# Shaping a nanobody against a bacterial HTH cro/C1-type domain-containing protein

The target, a bacterial HTH cro/C1-type domain-containing protein: MISGVFASGGATLVQKGLRSLTTTKIAPIHPGEVLMEDFIEGFGITQHKLAVAIDVPPRRINEIVHGKRGITADTAMRLSRYFGTTPGFWMNLQMRYELDRAEDMLGDTLSGIVPLTMVEVA

The starting nanobody, numbered sequentially along its chain: EVQLVESGGGLVQPGGSLRLSCAASGFTLSTKYMSWVRQAPGKGLEWIGRISGGGRTSYNPSLKSLVTISRDNSKNTLYLQMNSLRAEDTATYYCAREEIDLTTADIYFAIWGQGTTVTVSS

All structures and binding outcomes here come from prediction rather than measurement.

## CDR3 and CDR2 around target I29

The first step, I107V, shortens a CDR3 side chain that rests against target I29. Would it help or hurt the interaction? Neither, really: predicted binding is about the same, and the starting design remains the baseline. The valine leaves target I29 and only grazes target S8 as the binder shifts, suggesting that this particular hydrophobic contact is dispensable.

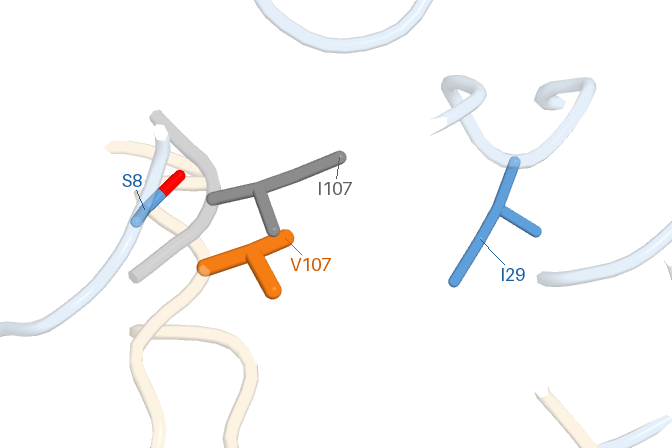
I107V beside target S8 and I29, with the old side chain in gray, the new one in orange and target residues in blue. These views use one predicted model apiece and draw its polar contacts as dashes; the text counts only contacts that most of the models share.

S58Y replaces a CDR2 serine that just brushes target A27. Which bin does it belong in: stronger binder, weaker binder or no change? Stronger binder, by prediction, and it becomes the baseline. In a shifted pose, the tyrosine lies against target A27 and I29 and hydrogen-bonds to target E33 and the H30 backbone. Its ring probably fills space that serine cannot reach while still offering a hydroxyl to polar neighbors.

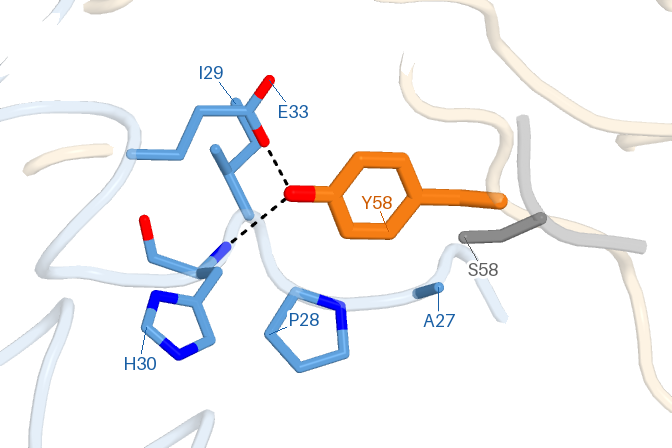
S58Y with target A27, P28, I29, H30 and E33.

## Facing the acidic helix

Binder S52 hydrogen-bonds to target E33, and the backbone of binder G54 to target E37. Does the nanobody bind better with S52F and G54S? No, it is predicted to bind worse, and the pair is set aside. The new ring meets target I29, E33 and E37, and the new serine adds a hydrogen bond to E37. However, binder R56 loses its packing against target H30 and E33, and binder Y58 leaves target I29. Those losses may outweigh the gains.

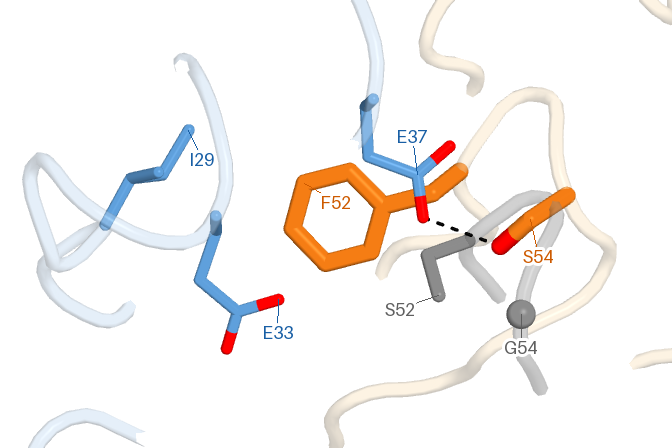
S52F and G54S with target I29, E33 and E37.

G53N adds a side chain where the binder's glycine only skims target E37. Could it weaken the interaction? Yes, predicted binding is far weaker, so the baseline stands. The variant cannot be placed reliably on the target. In this version of the loop, asparagine may crowd its neighbors or restrict the backbone.

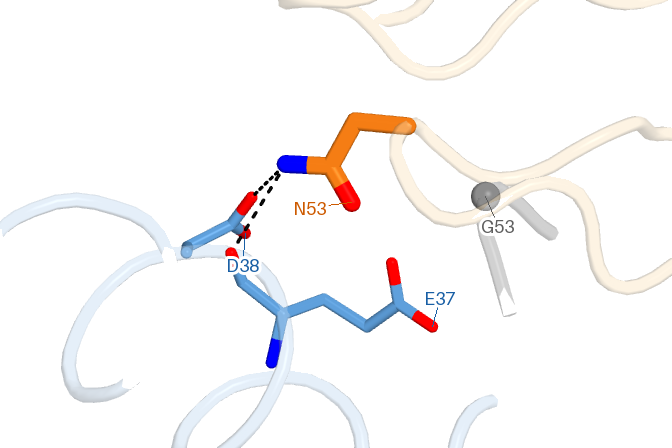
G53N with target E37 and D38.

The next step combines Y33F, G53K and D106S. Binder Y33 touches target I29 and hydrogen-bonds to target D38, binder G53 sits by target E37, and binder D106 forms a salt bridge with target R96. Relative to the baseline, is this variant tighter or looser? Much looser, the prediction says, and it is dropped. No dependable binding arrangement emerges. Losing the hydroxyl, losing the salt bridge or fitting in a lysine could each be responsible.

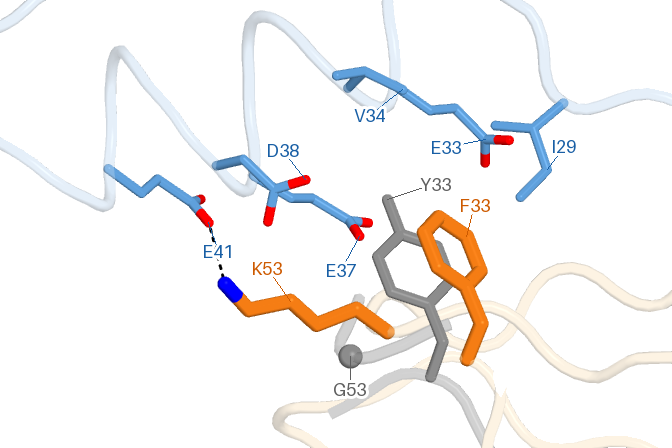
Y33F and G53K with target I29, E33, V34, E37, D38 and E41.

Now G54S comes alone, replacing the glycine whose backbone bonds to target E37. Would it help or hurt? It hurts predicted binding and is not kept. The serine preserves that bond and adds its own to target E37, but binder R56 and Y58 lose contacts with target H30, and binder Y33 no longer nestles against target D38. The extra bond seems to cost the surrounding fit.

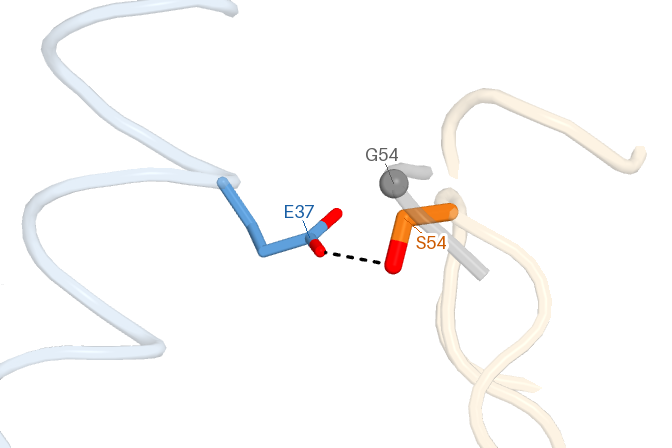
G54S with target E37.

L29F, G54S and R56Y arrive together. Binder L29, in CDR1, has no lasting target contact, binder G54 bonds to target E37, and binder R56 leans on target H30 and E33. Stronger binder, weaker binder or no change? A much weaker binder in the prediction, leaving the baseline unchanged. There is no trustworthy complex to inspect. Removing a positive charge beside an acidic helix is a plausible cause, but this step does not isolate it.

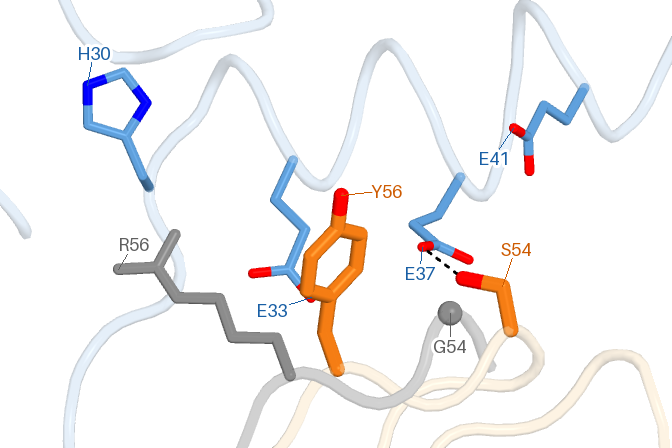
R56Y and G54S with target H30, E33, E37 and E41.

## The surfaces around target F89 and A27

In CDR3, binder T103 touches target T86 and makes backbone hydrogen bonds to target T86 and F89. Does the nanobody bind better with T103W? No, computed binding is worse, and threonine stays. Of those contacts, tryptophan retains only the backbone bond to target T86. The pose shifts, and binder Y58 loses its hold on target I29 and H30, suggesting that bulk here disturbs CDR2 as well.

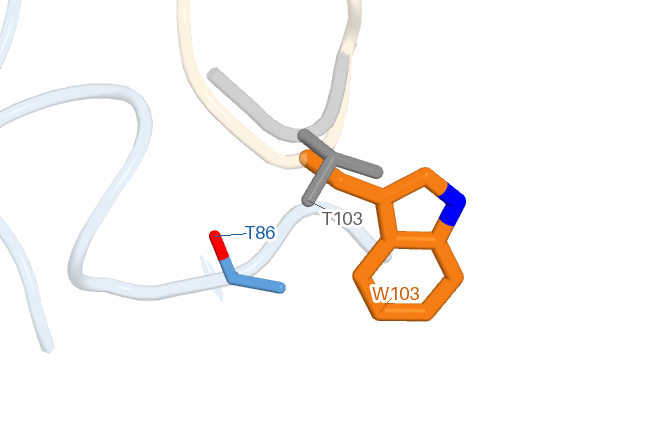
T103W with target T86.

R50G and T103S trim both that threonine and a CDR2 arginine, which hydrogen-bonds to the target A27 backbone and lies along target I29. Could they weaken the interaction? Yes, they are predicted to weaken it greatly, and neither is kept. The binder's placement becomes uncertain. Glycine removes the whole arginine side chain, a likely cost, though the serine may contribute.

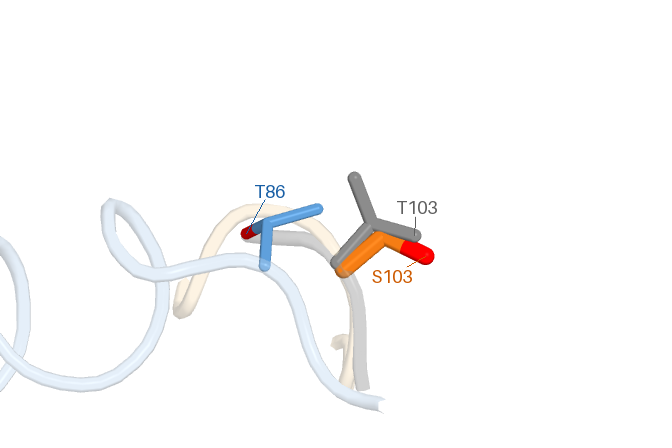
T103S with target T86.

R50F puts a ring in place of the same arginine, while I100Y enlarges a binder residue resting on target F89. Is this variant tighter or looser than the baseline? Far looser, as modelled, so it is discarded. Again no credible complex forms. Phenylalanine cannot supply arginine's hydrogen bond, and tyrosine may be too large, but their effects cannot be separated.

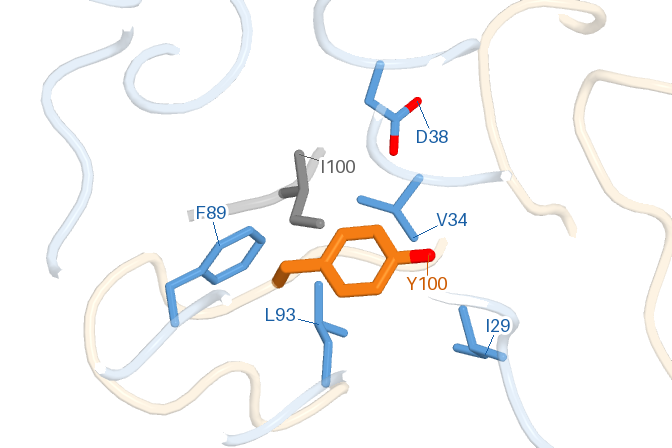
I100Y with target I29, V34, D38, F89 and L93.

S52F and G54S return, now with L102R. The old serine and glycine bond to target E33 and E37 respectively, and the leucine touches target F89. Would the trio help or hurt? It helps, according to the prediction, and all three substitutions enter the baseline.

Binder F52 covers target I29, E33 and E37, while binder S54 and the G53 backbone bond to E37. Binder R56 gains a salt bridge with target E33, and binder R102 still touches target F89. Since the pair fares worse without it, L102R makes the difference in this setting. Its positive charge may suit the acidic surface nearby, but its direct contact does not explain the gain.

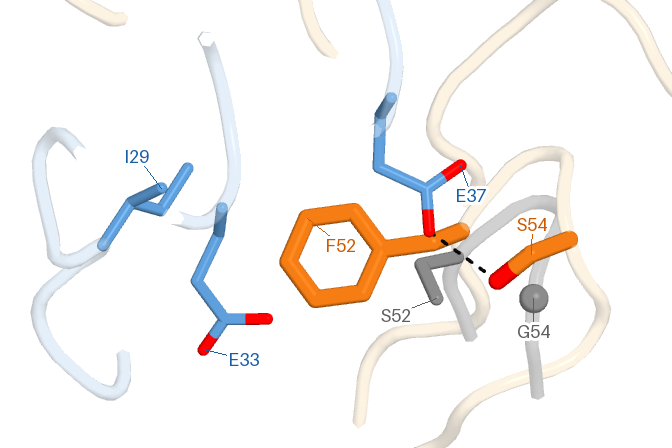
S52F and G54S with target I29, E33 and E37.

R50I alone replaces the arginine that reaches target A27 and I29. Which bin this time: stronger, weaker or no change? Much weaker in predicted binding, so arginine stays. Isoleucine still touches target I29, but the bond to the A27 backbone disappears, the pose shifts and binder Y33 leaves I29. Hydrophobic contact alone appears insufficient here, consistent with the variants carrying glycine and phenylalanine.

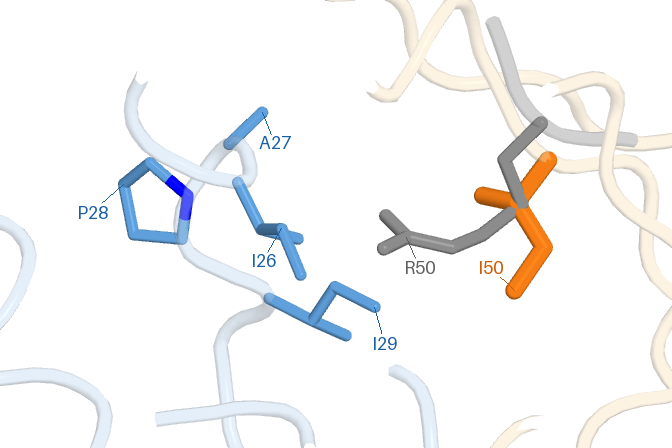
R50I with target I26, A27, P28 and I29.

## CDR1 and the loops facing target D38 and R96

L29F and G53N are now paired. Binder L29 has no steady partner on the target, and the binder G53 backbone bonds to target E37. Does the nanobody bind better with both? Yes, it is predicted to, and this becomes the baseline. Binder N53 hydrogen-bonds to target D38, and the binder's framework V37 gains contact with target L13, while binder F29 still makes no steady contact.

Both substitutions have appeared in much poorer variants. The revised CDR2 may now accommodate asparagine, or the new phenylalanine may support the loops from within. Neither substitution can take the credit alone.

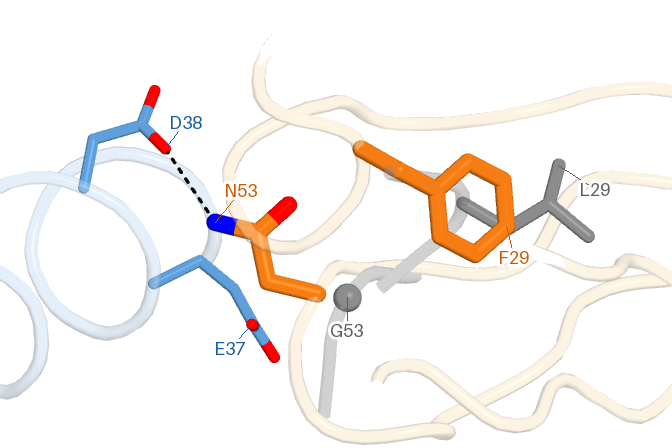
G53N and L29F with target E37 and D38.

K32R changes a CDR1 lysine that has no persistent target contact. Could it weaken the interaction? Unlikely: binding is expected to stay similar, and the baseline keeps its lysine. Arginine finds no steady partner either, which probably explains the indifference, although binder I107 loses its packing against target A7.

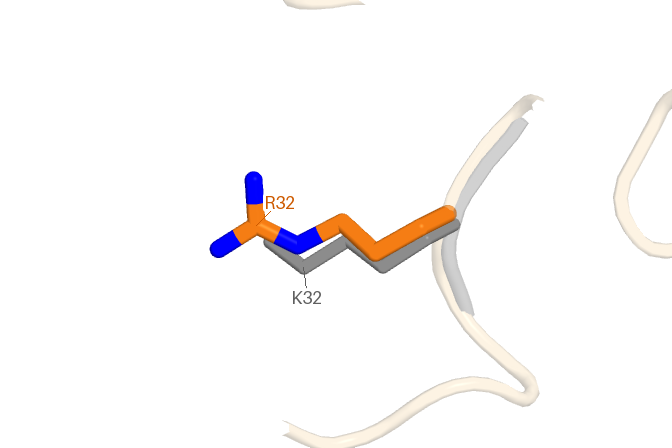
K32R, with no target residue close enough to be drawn.

F52R replaces the ring lying against target E33 and E37. Alongside it, A105F enlarges an alanine that touches target N92 and L93 and bonds through its backbone to target R96. Is the variant tighter or looser than the baseline? Far looser, by prediction, and it is not kept. No reliable binding geometry results. Phenylalanine may clash with the target helix, or arginine may fail to replace the ring's packing despite its favorable charge.

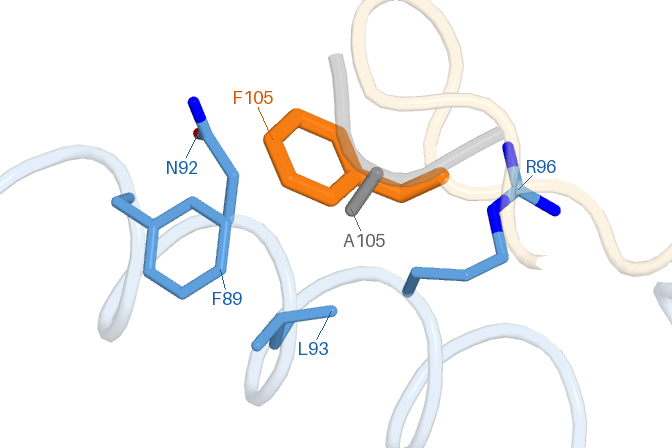
A105F with target F89, N92, L93 and R96.

## The whole interface

The best design carries L29F, S52F, G53N, G54S, S58Y and L102R. It is predicted to bind far better than the start, with moderate confidence in the modelled interface.

Its sequence: EVQLVESGGGLVQPGGSLRLSCAASGFTFSTKYMSWVRQAPGKGLEWIGRIFNSGRTYYNPSLKSLVTISRDNSKNTLYLQMNSLRAEDTATYYCAREEIDRTTADIYFAIWGQGTTVTVSS

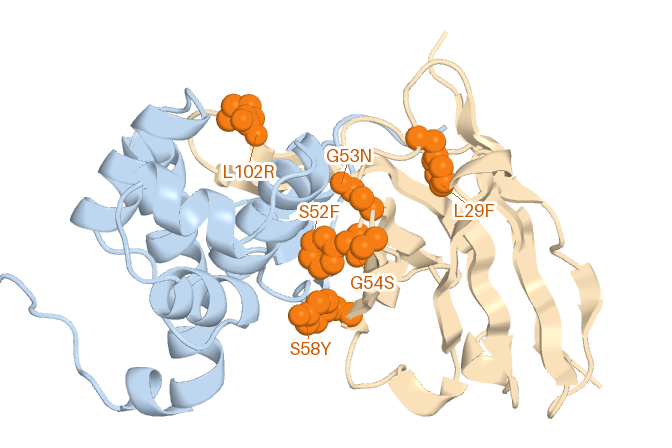
The final complex, with the target in pale blue, the binder in pale orange and side chains that differ from the start as orange spheres.

Along the target's acidic helix, the predictions favor hydrogen-bond donors, aromatic rings and positive charge. Binder Y33 and N53 bond to target D38, binder S54 to target E37, and binder Y58 and R56 engage target E33. Tyrosine at binder position 58 is the clearest single gain. Binder F52, N53 and S54 appear in improved designs only in combination, so they are best judged together with their companions R102 and F29.

At binder position 50, the predictions favor arginine, which both lies against target I29 and reaches the A27 backbone. In CDR3, they favor keeping hydrophobic I100 against target F89, compact T103 and A105 near target N92, and acidic D106 opposite target R96. Binder framework residues, including L45, W47 and W112, add contacts with the target's N-terminal region, though no step tests them.

The predictions argue against replacing binder R50, putting tryptophan at binder position 103, or gaining one hydrogen bond at the expense of neighboring contacts. Changes to binder Y33, R56, I100, A105 and D106 also call for caution, although the evidence there comes only from combined substitutions.